Amino acid substitutions in a minibinder against antibiotic biosynthesis monooxygenase

The target was antibiotic biosynthesis monooxygenase from Alphaproteobacteria.

Target sequence: MKLCIISEFTCDFNAYEAMIEGNRDQVMQFCSEMTLAKVSDHKCILVADVTDPAGLHAHMSTPEMRQWDEDNGCVDTVFLMEPAAA

Starting binder sequence: SEEEERRRRKELIRRLREILRRLEERGEMTEEEVEAYYAAQTELLRMPPADVSEEEVAYLGFLALGPSRGKLSPAQRELFRRFLDLLEKAD

All structures and binding effects were computed, and experiments might show something different.

The first candidate changed leucine 63 to glutamine in binder helix 3, where the leucine had only grazed target Val78. Predicted affinity stayed about level with that of the parent sequence, the best design up to that point, and the substitution was not kept. The glutamine made the same marginal contact, suggesting that this position did not need a hydrophobic side chain.

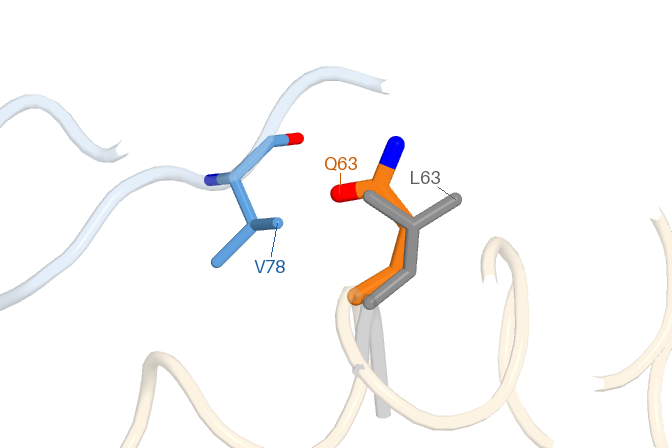
Leucine 63 to glutamine near target Val78, with the old side chain in gray, the new one in orange and the target in blue. The close-ups each come from a single predicted structure, whose polar contacts are dashed; some don't hold up in repeat predictions, and the text doesn't count them.

The second candidate combined leucine 45 to histidine in helix 2 with leucine 63 to tyrosine. Binder Leu45 had rested against target Ala54 and His57, and Leu63 had lain near target Val78. This variant was predicted to bind far less strongly and was discarded. It could not be placed reliably on the target. A polar ring may have suited the Leu45 site poorly, although the bulky tyrosine could also have contributed.

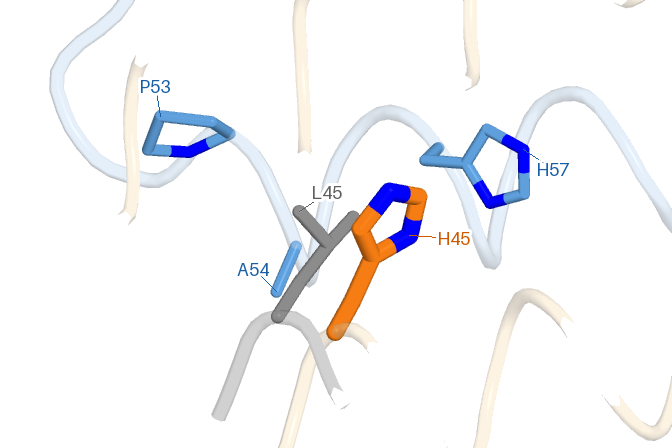
Leucine 45 to histidine, with target Pro53, Ala54 and His57.

The next candidate changed glutamate 35 to arginine in helix 2 and alanine 58 to leucine in helix 3. The glutamate had formed a salt bridge with target Arg66, and the alanine had sat against target Met1 and Pro53. Bearing both substitutions, the binder was expected to bind less strongly, so the parent sequence stood. Its binding geometry was uncertain, leaving charge repulsion at position 35 and crowding at position 58 as possible causes.

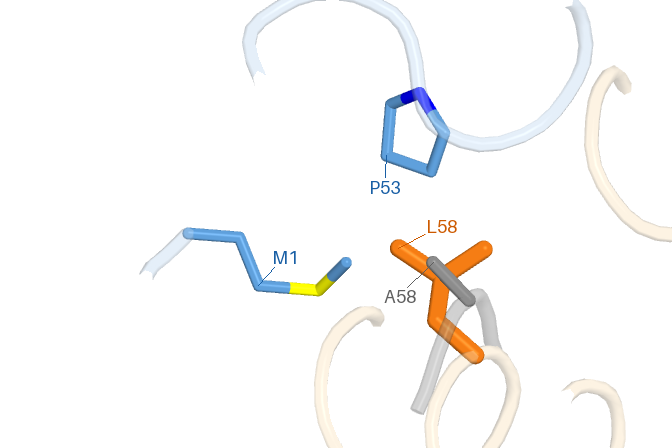
Alanine 58 to leucine, with target Met1 and Pro53.

Alanine 75 to glutamate altered a residue in binder helix 4 that had no persistent contact with the target. Computed affinity was essentially retained, and the parent sequence was unchanged. The glutamate also found no partner on the target, which probably explained the tolerance of its charge.

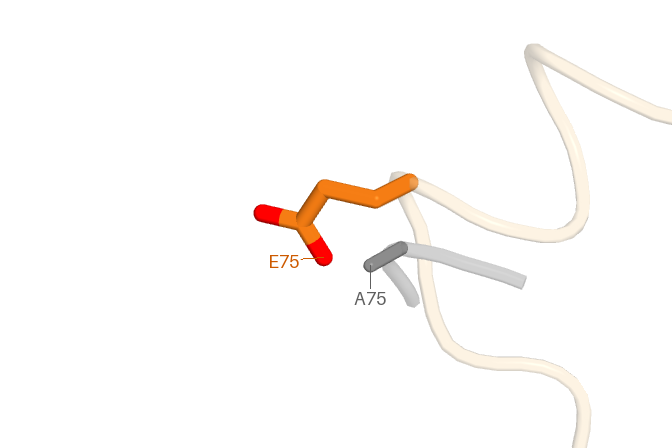
Alanine 75 to glutamate, with no target residue close enough to show.

Glutamate 35 to glutamine removed the charge that had paired with target Arg66. The variant was predicted to bind about as strongly as the parent sequence and was not adopted. The glutamine only brushed target Pro63 and Arg66, but binder Glu31 gained a salt bridge to Arg66. This neighbor, one helical turn away, may have compensated for the loss.

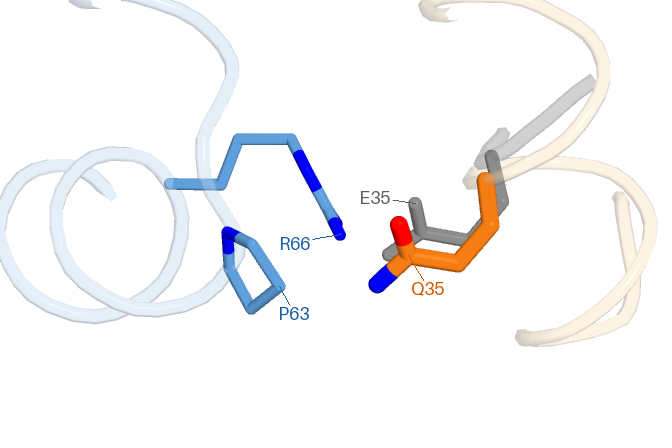
Glutamate 35 to glutamine, with target Pro63 and Arg66.

Glutamine 41 to methionine replaced a helix 2 residue that had both lain against target His57 and hydrogen-bonded to it. With this substitution, the binder was modelled as binding less strongly and was set aside. No dependable arrangement of the complex emerged. Methionine is similar in length to glutamine but lacks its amide, so loss of the hydrogen bond was a plausible cause.

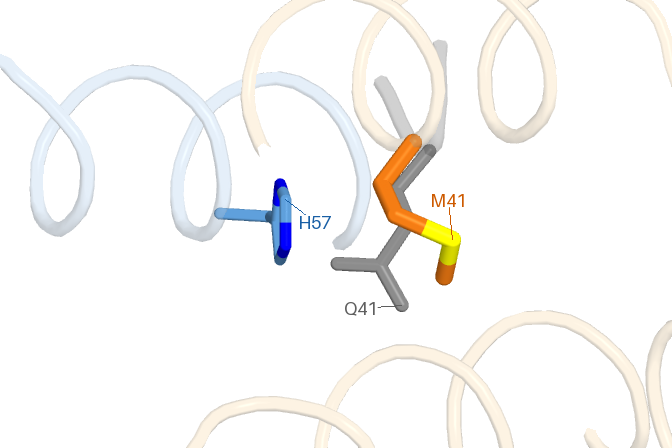
Glutamine 41 to methionine, with target His57.

The seventh candidate changed threonine 42 to arginine, arginine 46 to lysine, tyrosine 59 to phenylalanine and leucine 63 to phenylalanine. In binder helix 2, Thr42 had hydrogen-bonded to target His57 and Arg46 had contacted target Ala54. In helix 3, Tyr59 had covered target Phe79 and Leu80, and Leu63 had grazed target Val78. Predicted affinity fell sharply, and none of the substitutions was kept. The new contacts could not be assigned with confidence. Replacing a short hydrogen-bonding residue with a long, charged one beside His57 may have been disruptive, but its effect was not isolated.

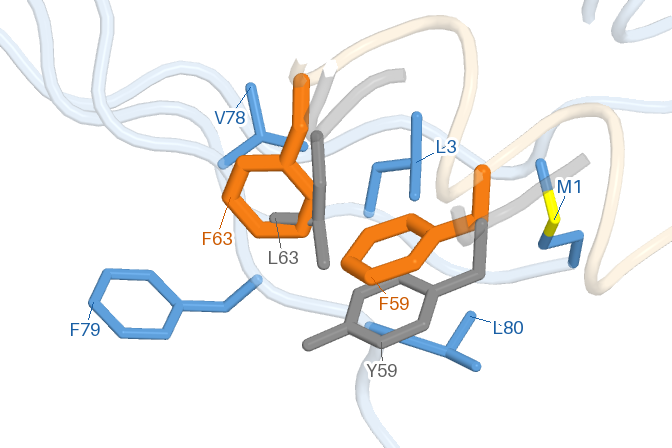
Tyrosine 59 and leucine 63 each to phenylalanine, with target Met1, Leu3, Val78, Phe79 and Leu80.

Another candidate combined glutamate 35 to serine, leucine 45 to valine, phenylalanine 62 to tryptophan and arginine 69 to glutamate. Binder Phe62, in helix 3, had nestled among target Met1, Leu3, Pro53, Leu56, His57 and Val78. Binder Glu35 had paired with target Arg66, Leu45 had met target Ala54 and His57, and loop residue Arg69 had touched target Glu70. The variant was expected to bind far more weakly and was dropped. Its position on the target was unresolved. Tryptophan may have overfilled the largely hydrophobic pocket, and the new glutamate may have repelled Glu70.

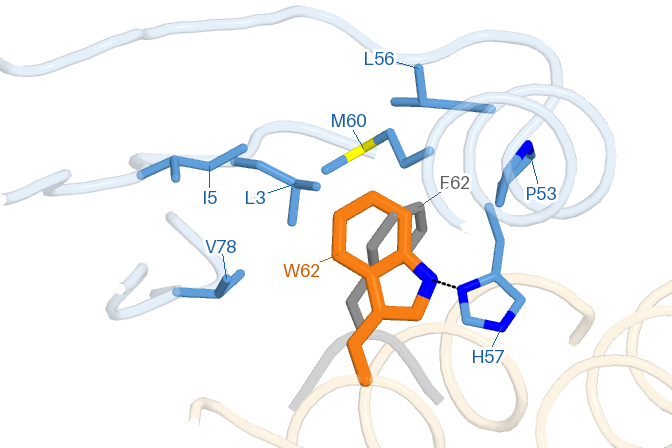
Phenylalanine 62 to tryptophan, with target residues including Leu3, Pro53, Leu56, His57 and Met60.

The ninth candidate changed glycine 61 to alanine, leucine 63 to glutamine, leucine 65 to methionine and alanine 75 to glutamate. In binder helix 3, Gly61 and Leu63 had lightly touched target His57 and Val78, respectively. Leu65, in the following loop, had leaned on target His57 and Met60, while binder Ala75 had no lasting contact. Bearing these substitutions, the binder was predicted to bind more strongly and became the parent sequence.

Binder Met65 kept the leucine's contacts and also reached target Ser61, Gln63 hydrogen-bonded to the backbone of target Val78, and Phe62 gained contact with target Met60. Binder Ala61 and Glu75 added no contacts. Because the substitutions at 63 and 75 had each been neutral alone, the gain may have come from the longer, flexible methionine, from helix stabilization by alanine, or from the combination.

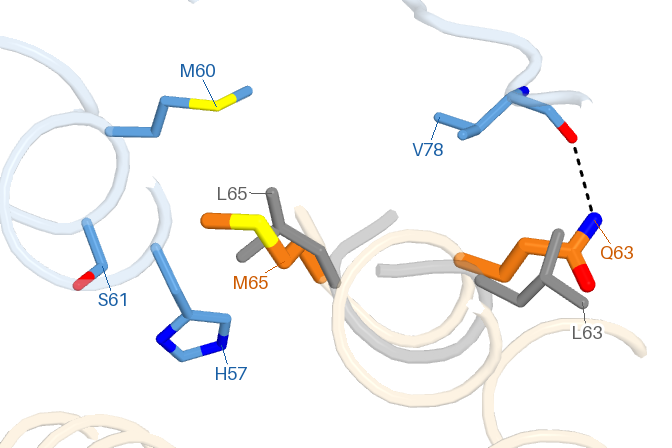
Leucine 65 to methionine and leucine 63 to glutamine, with target His57, Met60, Ser61 and Val78.

The next candidate changed alanine 61 to threonine, phenylalanine 62 to tyrosine, glutamine 63 to phenylalanine and methionine 65 to threonine. The alanine had skimmed target His57, and the phenylalanine had filled the pocket of target Leu3, Pro53, Leu56, His57 and Met60. The glutamine had bonded to target Val78, and the methionine had spanned target His57, Met60 and Ser61. Modelled affinity diminished, and the parent sequence was retained.

The binder shifted, losing contacts from its Glu55, Ala58 and Tyr59 to target Met1, Pro53 and Phe79, respectively. Binder Tyr62 now rested on target Val78, the threonines at 61 and 65 only grazed target Pro53 and Asp76, and Phe63 had no stable partner. A hydroxyl may have been unwelcome in the pocket, and threonine was probably too short to replace methionine.

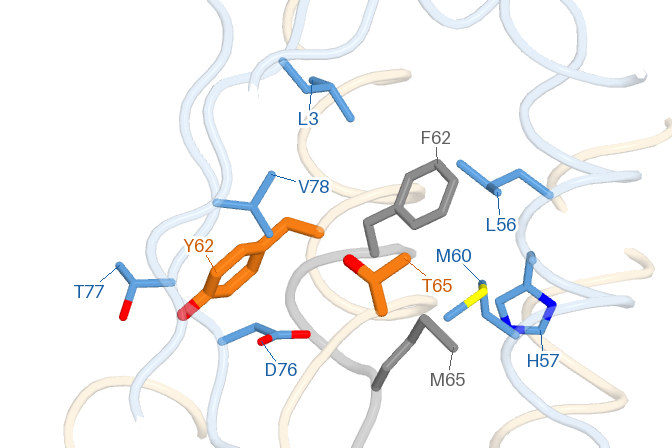
Phenylalanine 62 to tyrosine and methionine 65 to threonine, with target residues including His57, Met60, Asp76 and Val78.

The eleventh candidate combined glutamate 31 to aspartate, leucine 45 to glutamine, tyrosine 59 to phenylalanine and arginine 69 to glutamate. Binder Glu31 and Arg69 had formed salt bridges with target Arg66 and Glu70. The leucine had contacted target Ala54 and His57, and the tyrosine had lain along target Val78, Phe79 and Leu80. This variant was computed to bind much less strongly and was rejected. Binder Phe59 and Gln45 preserved the earlier packing, and Gln45 added a hydrogen bond to the backbone of target Ala54. Both salt bridges disappeared, presumably because aspartate was too short and Glu69 had the same charge as its former partner. That loss was a likely cause, although a polar residue at 45 may also have been costly.

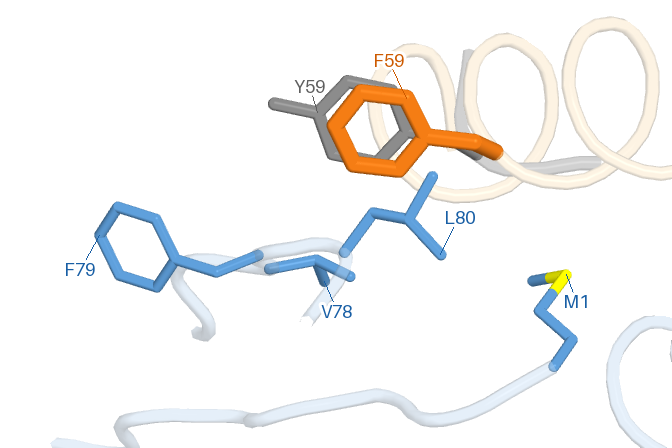
Tyrosine 59 to phenylalanine, with target Met1, Val78, Phe79 and Leu80.

Serine 53 to aspartate changed a binder loop residue just before helix 3 that had made no sustained target contact. With this substitution, the binder was predicted to bind far more strongly, and it became the parent sequence. The aspartate made no sustained contact either, so the contacts did not explain the gain. Aspartate often caps the start of a helix and may have steadied helix 3, although serine can do the same.

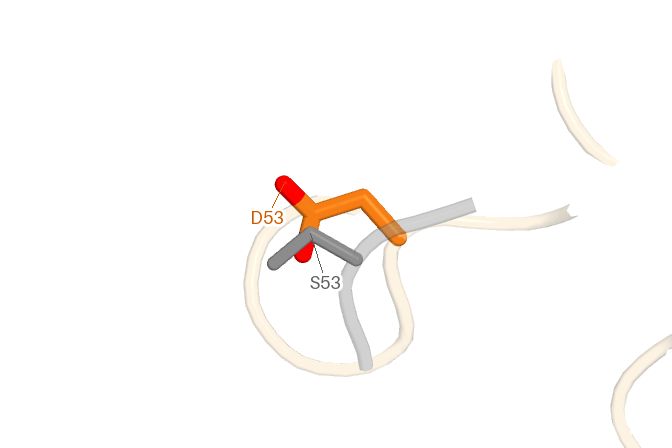
Serine 53 to aspartate, with no target residue near enough to draw.

Methionine 47 to isoleucine altered the loop after binder helix 2, at another position without a regular target partner. Predicted affinity declined, and the methionine was kept. Isoleucine likewise did not engage the target, so any explanation was indirect, such as its branched side chain disturbing the loop.

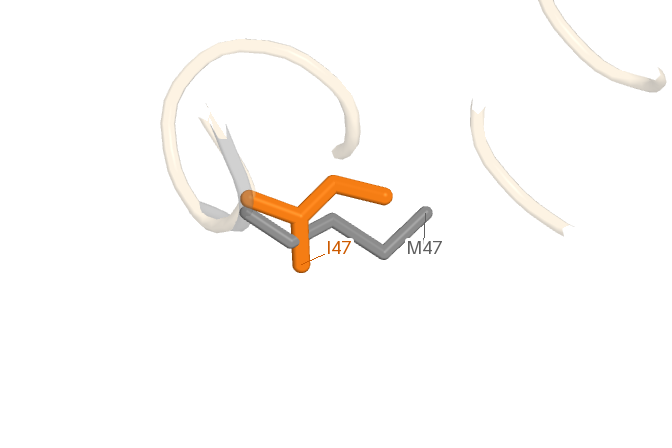
Methionine 47 to isoleucine, with no target residue in range.

The following candidate paired valine 34 to isoleucine in helix 2 with leucine 79 to alanine in helix 4. The valine had rested against target Arg66, whereas the leucine had no consistent target contact. The variant was expected to bind more strongly, and both substitutions entered the parent sequence. Binder Ile34 still met Arg66, and Ala79 stayed out of the interface. The larger isoleucine may have fitted the arginine's aliphatic stem better, but an effect of Ala79 on the binder's fold could not be excluded.

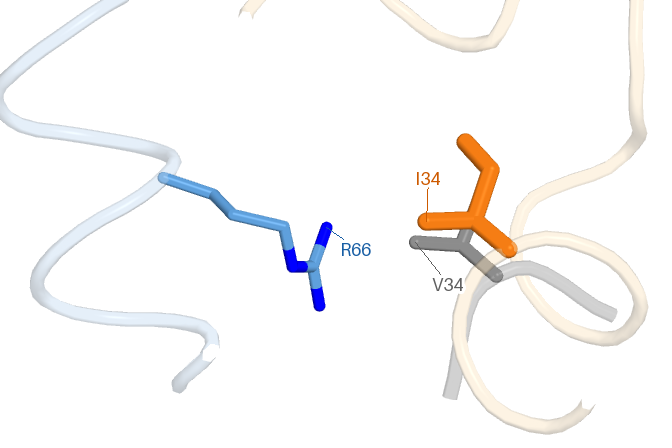
Valine 34 to isoleucine, with target Arg66.

Methionine 65 to proline replaced the loop side chain that had stretched across target His57, Met60 and Ser61. Bearing the proline, the binder was modelled as binding far less strongly and was not carried forward. The proline held none of those contacts, and a new one between binder Ser68 and target Glu70 evidently did not compensate. Proline probably lacked the necessary reach, and its rigid backbone may have reshaped the loop.

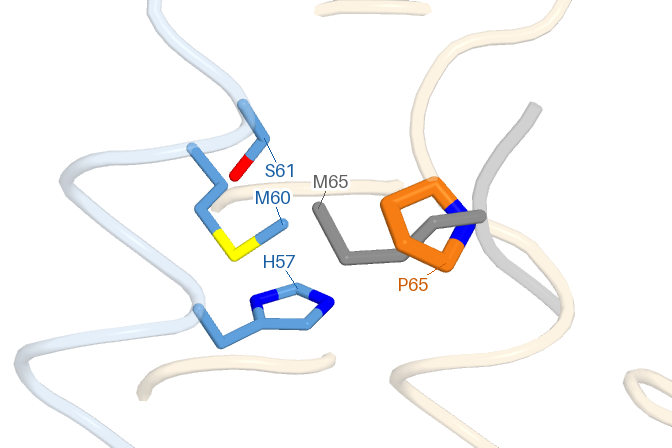
Methionine 65 to proline, with target His57, Met60 and Ser61.

The sixteenth candidate changed glutamate 55 to methionine, alanine 61 to leucine, phenylalanine 62 to threonine and methionine 65 to arginine. In binder helix 3, Glu55 had touched target Met1 and Leu80, Ala61 had skimmed target His57, and Phe62 had occupied the hydrophobic pocket. Binder Met65 had covered target His57, Met60 and Ser61. Computed affinity dropped steeply, and the parent sequence stood.

The binder moved on the target. Its Arg65 formed salt bridges with target Asp69 and Asp76, hydrogen-bonded to target Tyr16 and touched target Met60. Binder Leu61 met target Pro53 and His57, and binder Tyr38 and Val57 also gained contacts. However, Thr62 reached only target Val78, Met55 kept only target Leu80, and binder Ala58 and Tyr59 lost contacts. The new interactions apparently could not offset the loss of the aromatic ring and the original packing.

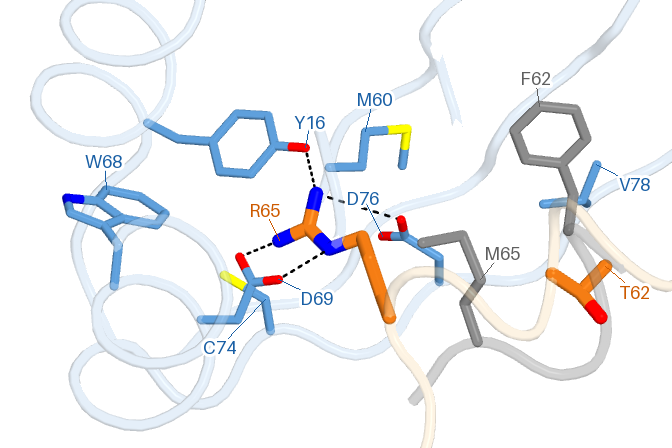
Methionine 65 to arginine and phenylalanine 62 to threonine, with target residues including Tyr16, Met60, Asp69, Asp76 and Val78.

The best design overall was the fourteenth candidate, which differed from the start by carrying Ile34, Asp53, Ala61, Gln63, Met65, Glu75 and Ala79. It was predicted to bind far more strongly than the starting binder, and its interface was modelled with confidence.

Final binder sequence: SEEEERRRRKELIRRLREILRRLEERGEMTEEEIEAYYAAQTELLRMPPADVDEEEVAYLAFQAMGPSRGKLSPEQREAFRRFLDLLEKAD

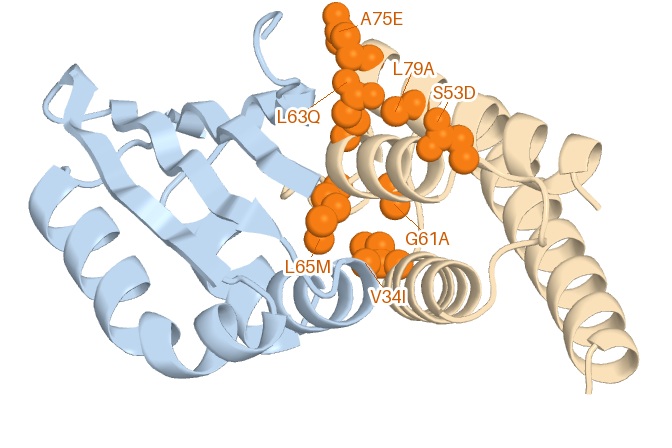
The final complex, with the target in pale blue, the binder in pale orange and side chains that differ from the start as orange spheres.

Overall, the predictions favored a binder that surrounded target His57 and filled the adjacent hydrophobic pocket. Phenylalanine at binder position 62 occupied that pocket, and a long, flexible, nonpolar methionine at 65 covered target His57, Met60 and Ser61. From helix 2, Gln41 and Thr42 supplied hydrogen bonds to His57, with hydrophobic Leu45 alongside. A small Ala58 and an aromatic Tyr59 seated helix 3 against target Met1, Pro53 and the strand from Val78 to Leu80. Complementary charges completed the interface, with binder Glu31 and Glu35 joining Ile34 around target Arg66, and binder Arg69 facing target Glu70. Away from the interface, the predictions preferred aspartate at binder position 53 and methionine at 47.

The clearest substitutions to avoid, each tested alone, were proline at 65, methionine at 41 and isoleucine at 47. Replacing binder Phe62 or Leu45, enlarging Ala58 or Thr42, and reversing the charge of Arg69 also accompanied weaker predicted binding, although only in candidates that carried other substitutions as well.